# Editing a minibinder against ribonuclease P protein component 2

The target was ribonuclease P protein component 2 from a Candidatus Woesearchaeota archaeon.

Target sequence: MKPLLPSLRERKRYLVYEIISNGPIQDTKTVSKTFWSAFNRYLGELGCSQAGIMILEDKYNKQNQRGVIRVNNKFVDKIIANLALIDNIDNQKTIVNTVGVSGTLKKAQGKYIAA

Starting binder: LFEEFMAKSGGDLSSDERMEELRAGNLAHVIYIIIDRKLRRKYKGKKNKKKYKKLKKILKKILKIMFKIILIIFNN

Co-folded model of the target and the binder:
């Protein structure tokens, strides 16, 4: 089992974000485009590929504006910081807060998105 | 932690002032999450559980003070 040490494999984490804005932000594609633009600017194309970013658009809750991003554990802190720097989505002033991070999608949804 | 900062925000603030207060709270919360994740990695395991919990309480206390200082700076 030498080449398969668990410490050498990337662990995925589920980051729950919350978009705080005065008006509603309900278009998940616009949110995703804004996030990808920020990720590419900060990490570059190679960094984004290494980060294993998956924006789960189908898990976006329009009522509380919370959604989920899956990312490699090594990149979670960088993604949290990058999201905090986003100040505009869809021509609205925004704050992108990280509500929490979990190891499974079910925990992320149950603990942080439930509504 | 972010929700604790939000609950302390006054309801009489203007929309712009409320957004800046929220932004300061978000910054403190982001720092908390990042540091907490580093503490969990450093102090994982049962023998470190009490030390981790103690450090976590200290971190929360420091960040609450930092949030207040950030608000004072932005309001001046």
């Amino acid at each position: 089992m030498k080449p398969l040490l668990p410490s050498l494999r990337e662990r995925k984490r589920y980051l729950v974000y919350e978009i705080i804005s005065n008006g509603p932000i309900q278009d998940t594609k616009t949110v995703s485009k804004t996030f990808w633009s920020a990720f590419n600017r900060y990490l570059g194309e190679l960094g984004c590929s290494q980060a294993g970013i998956m924006i789960l658009e189908d898990k976006y809750n329009k009522q509380n504006q919370r959604g989920v991003i899956r990312v490699n554990n090594k990149f979670v802190d960088k993604i949290i910081a990058n999201l905090a720097l986003i100040d505009n989505i869809d021509n609205q002033k925004t704050i992108v807060n990280t509500v929490g991070v979990s190891g499974t999608l079910k925990k992320a949804q149950g603990k942080y998105i439930a509504a | 932690l972010f929700e604790e900062f939000m609950a302390k925000s006054g309801g009489d603030l203007s929309s712009d002032e409320r957004m800046e207060e929220l932004r300061a709270g978000n910054l403190a919360h982001v720092i908390y999450i990042i540091i907490d994740r580093k503490l969990r990695r450093k102090y994982k395991g049962k023998k470190n559980k009490k030390k981790y919990k103690k450090l976590k309480k200290i971190l929360k206390k420091i960040l609450k003070i930092m949030f207040k200082i950030i608000l004072i700076i932005f309001n001046n």

All structures and effects on binding here are a computer model's predictions, plausible estimates that were never measured.

## Round 1: Met19Phe and Arg23Gly

Editing the binder with Met19Phe and Arg23Gly was predicted to weaken binding. In its second helix, Met19 had rested against the target's Lys93, Thr94 and Ile95, while Arg23 hydrogen-bonded to the Thr94 backbone and leaned on Ile95. The variant could not be placed reliably on the target. A rigid ring may have fitted poorly, or glycine may have cost contacts and helix stability. The starting design remained the template, the best design so far and the basis for the next edit.

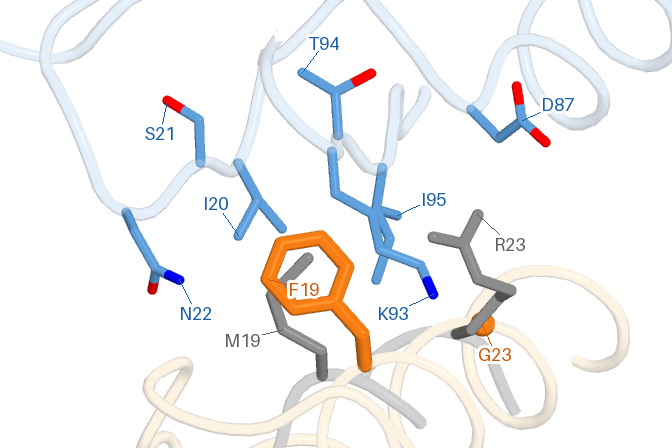
Met19Phe and Arg23Gly near the target's Lys93, Thr94 and Ile95, with old side chains gray, new ones orange and target residues blue. Here and below, any dashes link polar atoms that lie close in one sampled model; the description keeps to bonds found in a majority of the models.

## Round 2: Phe2Ser

Phe2Ser left predicted binding about the same and was not kept. In the binder's first helix, Phe2 had lain against the target's Ile20 and Asn97, whereas serine made no lasting contact. Farther away, binder Arg41 lost its salt bridge to target Asp77. The ring was apparently dispensable in this template.

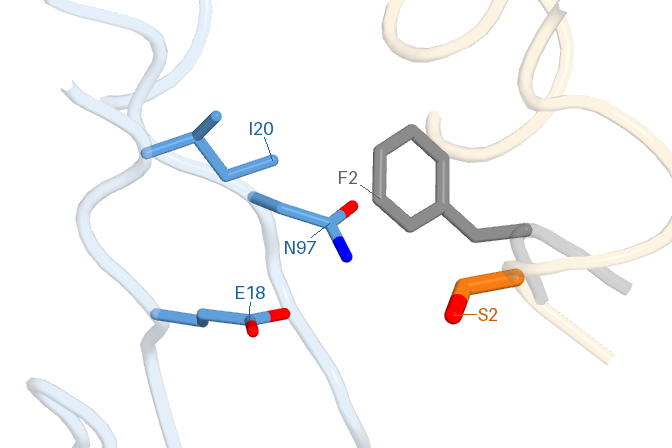
Phe2Ser beside the target's Glu18, Ile20 and Asn97.

## Round 3: Leu22Ile

With Leu22Ile, the binder was predicted to bind about as well as before. Leucine, in the second helix, had only grazed the target's Ile20 and Ile95, and isoleucine settled against both. Binder Asn26 also gained a hydrogen bond to the backbone of target Val96. The closer hydrophobic fit brought no clear benefit, so leucine stayed.

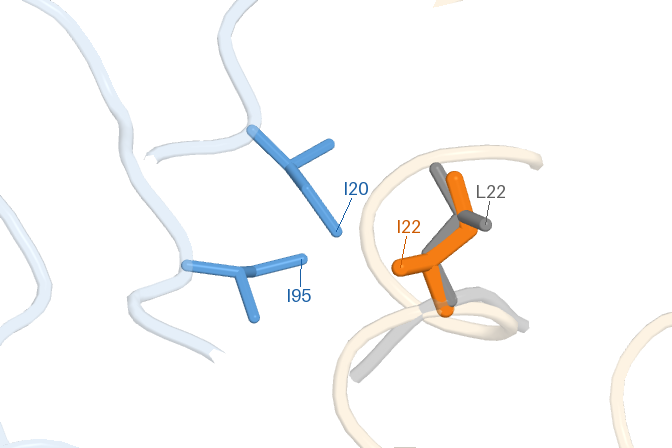
Leu22Ile with the target's Ile20 and Ile95.

## Round 4: Met19Asn and Asn26Ser

The combination of Met19Asn and Asn26Ser was predicted to bind worse and was discarded. Both original side chains had touched the target's Ile95, with Met19 also reaching Lys93 and Thr94, and Asn26 reaching Asn97. The model found no dependable binding position for the variant. Shorter polar residues may have covered this patch poorly, though neither edit could be blamed individually.

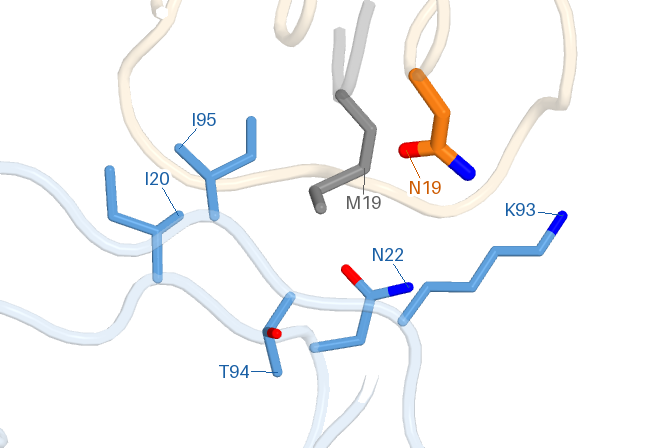
Met19Asn near the target's Lys93, Thr94 and Ile95.

## Round 5: Leu22Val

Leu22Val made no appreciable difference to predicted binding, and the template stood. Valine sat against the target's Ile95 but gave up leucine's faint touch on Ile20. Binder Leu13 picked up target Ser21, while the contact from Met19 to target Thr94 and the Arg41 salt bridge disappeared. Binder position 22 seemed indifferent among the branched hydrophobic residues tried.

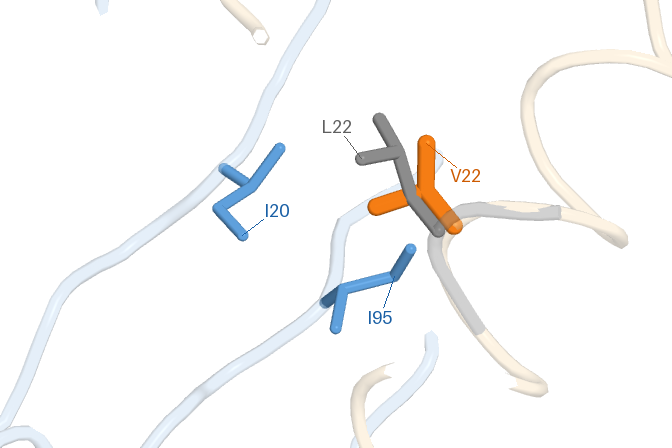
Leu22Val with the target's Ile20 and Ile95.

## Round 6: Glu3Asp and Arg41Val

Together, Glu3Asp and Arg41Val were predicted neither to strengthen nor to weaken binding, and neither was retained. Neither acid at position 3, in the first helix, engaged the target consistently. Valine at 41 removed the salt bridge to target Asp77, while the bond from Asn26 to the target's Val96 backbone appeared again. Binder Arg37 and Lys38 also paired with Asp77, which probably made Arg41 redundant.

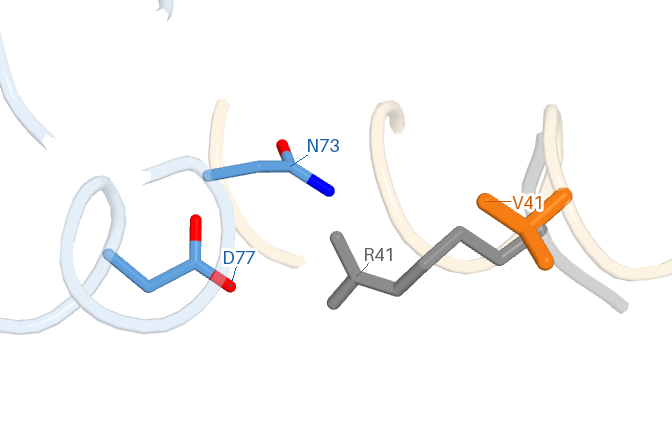
Arg41Val near the target's Asn73 and Asp77.

## Round 7: Asp16Glu

Predicted binding held level with Asp16Glu, so the edit was dropped. Aspartate, early in the second helix, had just brushed the target's Lys93, and the longer glutamate formed a salt bridge with it. Binder Leu22 and Asn26 also gained contacts with target Ile95 and Val96, respectively. Salt bridges compete with water, which may explain why this one added so little.

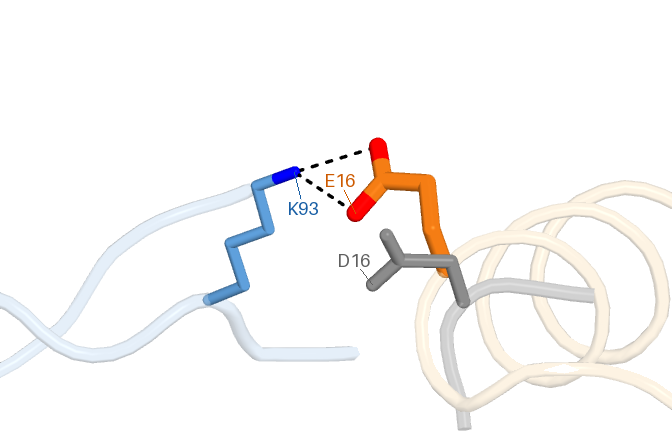
Asp16Glu beside the target's Lys93.

## Round 8: Ser15Thr

Ser15Thr was predicted to leave binding essentially unchanged and was not adopted. Serine, near the start of the second helix, had hydrogen-bonded to Asn22 in a target loop. Threonine also carried a hydroxyl but formed no persistent contact, suggesting that the bond had been worth little.

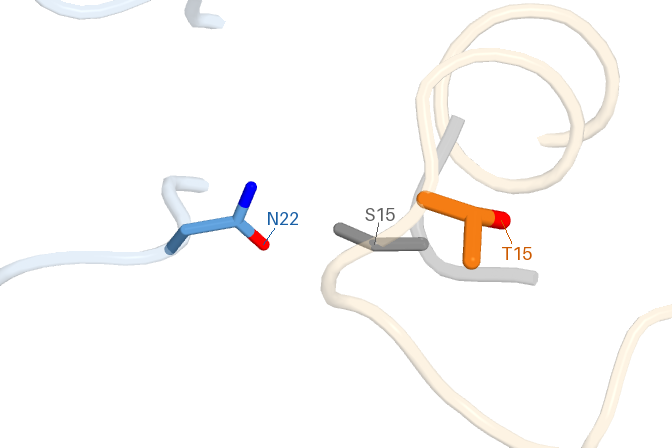
Ser15Thr beside the target's Asn22.

## Round 9: Arg23Lys

The Arg23Lys variant was predicted to bind much like the template, which kept its arginine. Lysine preserved the contact with the target's Ile95 but lost the hydrogen bond to the Thr94 backbone. Binder Leu22 and Asn26 again gained their contacts with target Ile95 and Val96. Those gains may have compensated, or a long, positively charged side chain may have been enough here.

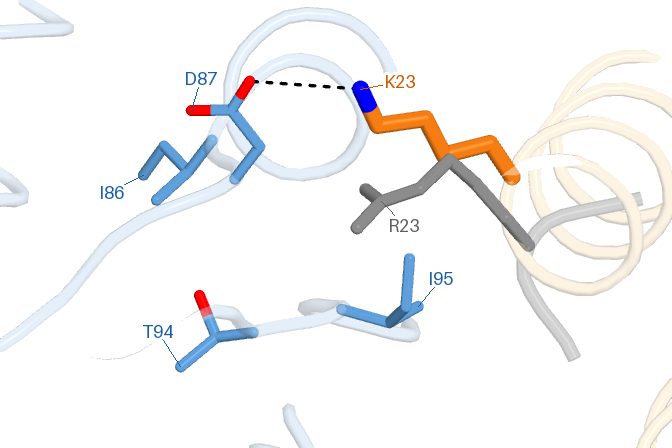
Arg23Lys among the target's Ile86, Asp87, Thr94 and Ile95.

## Round 10: Val30Ala

Val30Ala was predicted to strengthen binding and became part of the template. Valine, in the second helix, had pressed against Ile80 on a target helix, whereas alanine only skimmed Ile80 and Ala84. Binder Leu13 gained a backbone hydrogen bond to target Asn22, Asn26 bonded to the target's Val96 backbone, and Met19 lost touch with target Thr94.

The Asn26 bond had already appeared without benefit, so it was unlikely to be the whole explanation. Alanine favors helices more than valine does, and its smaller size may also have let the binder seat more comfortably.

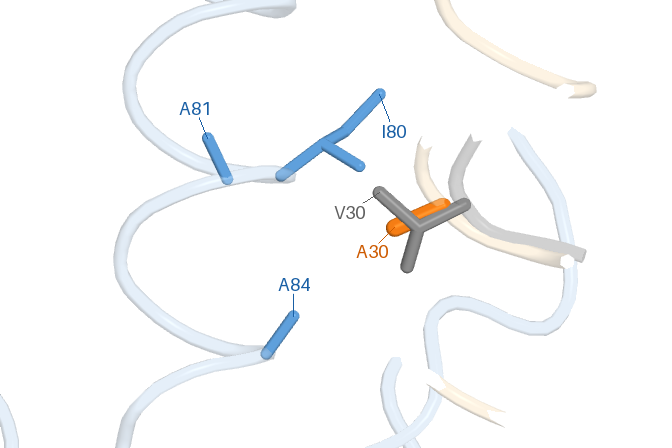
Val30Ala facing the target's Ile80, Ala81 and Ala84.

## Round 11: Ser15Pro

Ser15Pro had no clear effect on predicted binding and was set aside. In the new template, serine no longer held the target's Asn22, and proline made only glancing contact with it. Binder Met19 reached target Ser21, while Leu13 lost its backbone bond. Proline is often tolerated in a helix's first turn, which could explain the lack of a penalty.

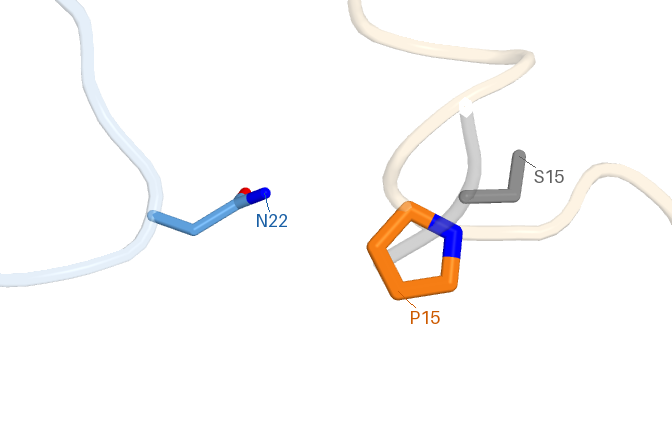
Ser15Pro beside the target's Asn22.

## Round 12: Glu3His and Ser15Pro

The binder carrying Glu3His and Ser15Pro was predicted to bind better, and both edits entered the template. Glu3 had made no sustained contact, but histidine lay against Glu18 on a target strand and hydrogen-bonded to it. Pro15 again just brushed target Asn22. Binder Met19 regained target Thr94, while the links from Leu13, Asp16 and His29 to the target's Asn22, Lys93 and Thr98 backbone, respectively, were lost.

Since Ser15Pro alone had been neutral on the same template, histidine was the likelier source of the gain. It could donate a hydrogen bond to a carboxylate that glutamate or aspartate would tend to repel.

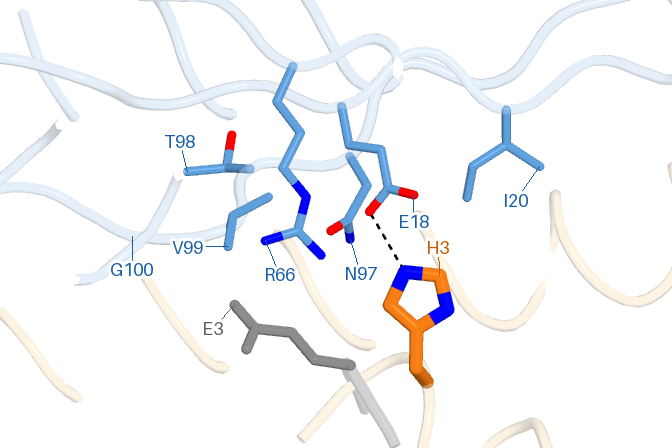
Glu3His near the target's Glu18, Ile20, Arg66 and Asn97.

## Round 13: Phe2Val and Arg23Pro

Phe2Val with Arg23Pro was predicted to weaken binding greatly, and the pair was rejected. Phe2 had covered the target's Ile20 and Asn97, while Arg23 had lain along Asp87 and Ile95 and bonded to the Thr94 backbone. The variant had no trustworthy modelled arrangement on the target. Proline was the stronger suspect, because it disrupts backbone hydrogen bonding within a helix and an earlier template had tolerated losing the Phe2 ring. Neither edit was tested alone, however.

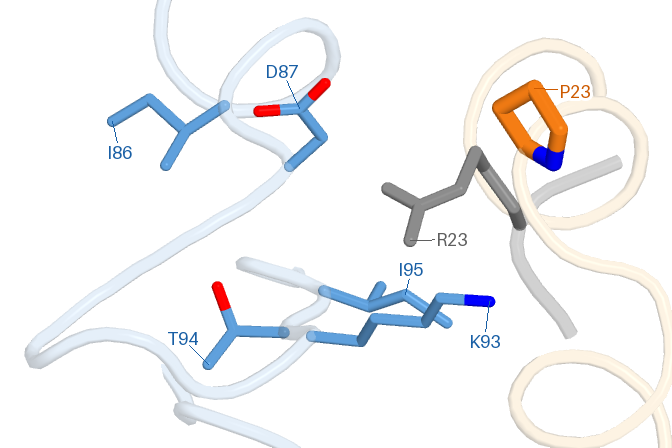
Arg23Pro, with the variant overlaid on the earlier design's pose, near the target's Asp87, Thr94 and Ile95.

## Round 14: Phe2Tyr

Phe2Tyr was predicted to bind worse, so phenylalanine stayed. Tyrosine kept the contact with the target's Asn97 but lost Ile20. Neighboring His3 lost its hydrogen bond to target Glu18, although binder His29 recovered its bond to the target's Thr98 backbone. Serine had also given up Ile20, without penalty, before His3 was present. The cost here may therefore have come from the added hydroxyl shifting the first helix and unsettling the histidine.

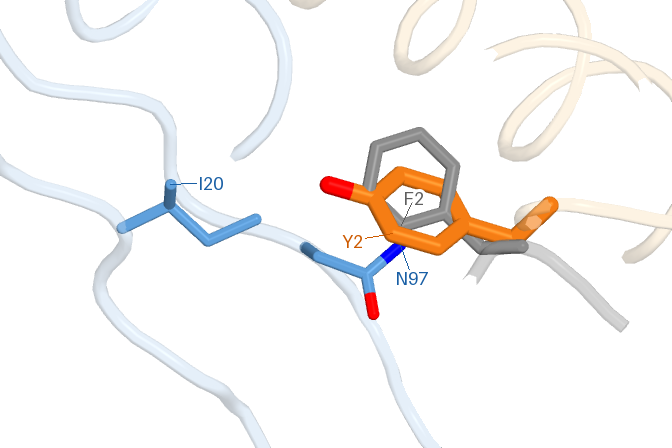
Phe2Tyr beside the target's Ile20 and Asn97.

## Round 15: Asp16Ile

Asp16Ile was predicted to weaken binding and was not carried forward. Aspartate had lightly touched the target's Asn22 and Lys93, while isoleucine engaged neither. Binder Met19 lost target Thr94, Leu22 gained target Ile95, and His29 switched its hydrogen bond from target Asn97 to the Thr98 backbone. Because glutamate had been tolerated, the position seemed to favor a negative charge, which would suit both Lys93 and the amino-terminal end of a helix.

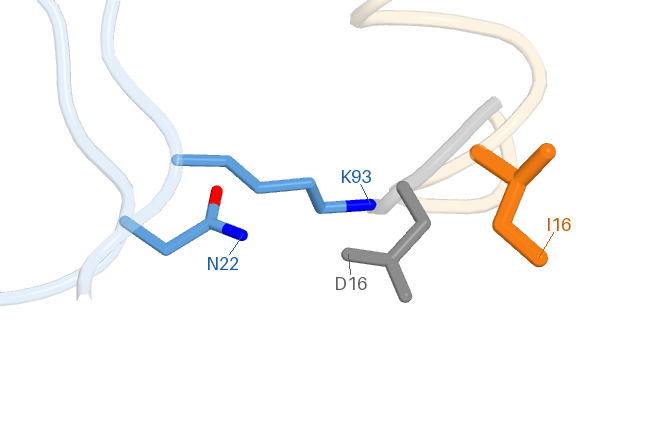
Asp16Ile near the target's Asn22 and Lys93.

## Round 16: Glu21Met

Glu21Met was predicted to strengthen binding and joined the template. Neither side chain at this second-helix position held any contact with the target, so direct interactions did not explain the gain. Elsewhere, binder His3 added a hydrogen bond to target Arg66, Met6 came to rest on target Ile20, and Asp16 formed a salt bridge with target Lys93. Methionine may have altered how the binder's first two helices sat together, but that remained conjecture.

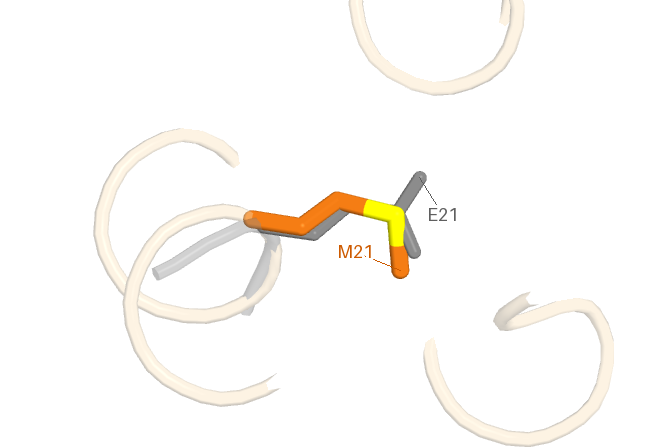
Glu21Met, with no target residue close enough to be drawn.

## Round 17: Arg37Lys

With Arg37Lys, the binder was predicted to bind worse, and arginine was retained. Lysine preserved the hydrogen bond to the target's Asn73 and the contact with Val76, but lost the salt bridge to Asp77. It also avoided arginine's close approach to the like-charged target Arg13, apparently without enough benefit to compensate. Arginine's broad guanidinium group was probably better able to engage Asn73 and Asp77 at once.

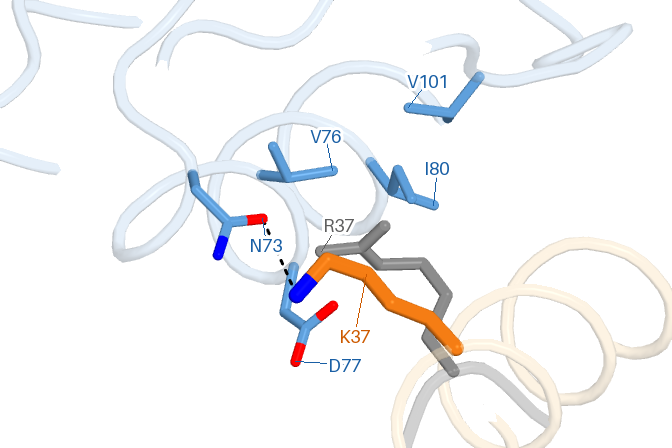
Arg37Lys among the target's Asn73, Val76 and Asp77.

## Round 18: Ile34Glu

Ile34Glu was predicted to weaken binding, leaving the template unchanged. Isoleucine, in the second helix, had nestled against Asp77, Ile80 and Ala81 on the target's helix. Glutamate kept only Asp77, setting one negative charge beside another. Lost hydrophobic contact and charge repulsion probably both contributed.

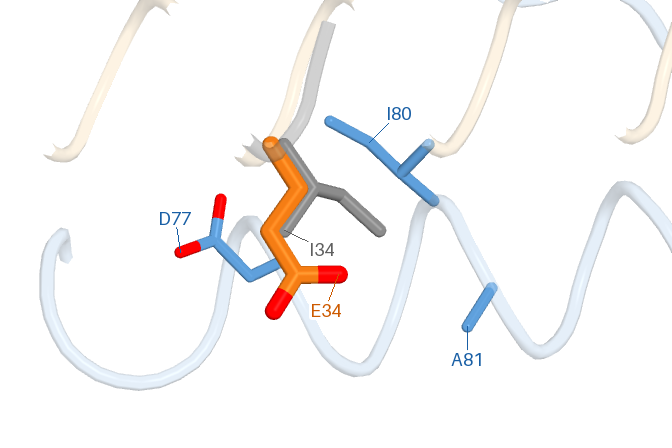
Ile34Glu facing the target's Asp77, Ile80 and Ala81.

## The final design

The best design combined Glu3His, Ser15Pro, Glu21Met and Val30Ala. It was predicted to bind far better than the starting binder, and its interface was modelled with confidence.

Final binder: LFHEFMAKSGGDLSPDERMEMLRAGNLAHAIYIIIDRKLRRKYKGKKNKKKYKKLKKILKKILKIMFKIILIIFNN

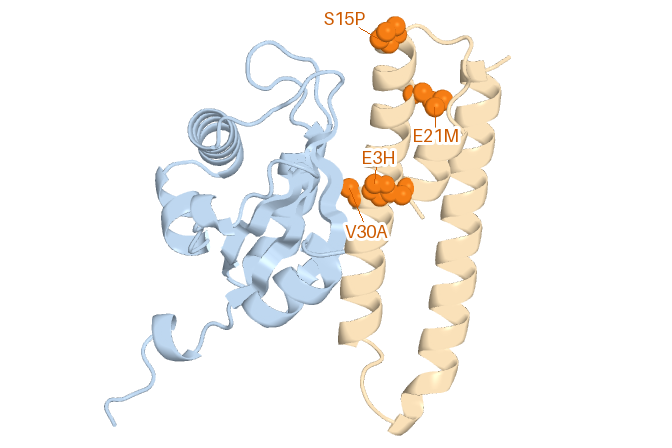
The final complex, with the target pale blue, the binder pale orange and side chains that differ from the start shown as orange spheres.

## What the target wanted from a binder

The predictions favored an intact second helix spanning the target's Thr94 to Thr98 strand and its Asn73 to Ala84 helical face. Along the strand, binder Met19, Arg23 and Asn26 gathered around Ile95, with the latter two bonding to the target backbone, while His29 and Ile33 met Asn97 and Thr98. Position 23 accepted either arginine or lysine. Against the target helix, the model preferred small alanine at binder position 30, hydrophobic isoleucine at 34 and arginine at 37. Lys38 and Arg41 added positive charge around target Asp77, though Arg41 appeared expendable.

At the other end, the predictions favored histidine at binder position 3 to reach target Glu18 and Arg66, with Phe2 and Met6 over target Ile20. They also preferred an acid at 16 near target Lys93 and, for unclear reasons, methionine at 21. Positions 15 and 22 tolerated every residue tried.

The predictions argued against an acid at 34 beside target Asp77, isoleucine at 16, lysine at 37, and tyrosine at 2 alongside His3. Glycine or proline at 23, phenylalanine or asparagine at 19, serine at 26 and valine at 2 also warranted caution, although each was tested only as half of a pair predicted to bind worse.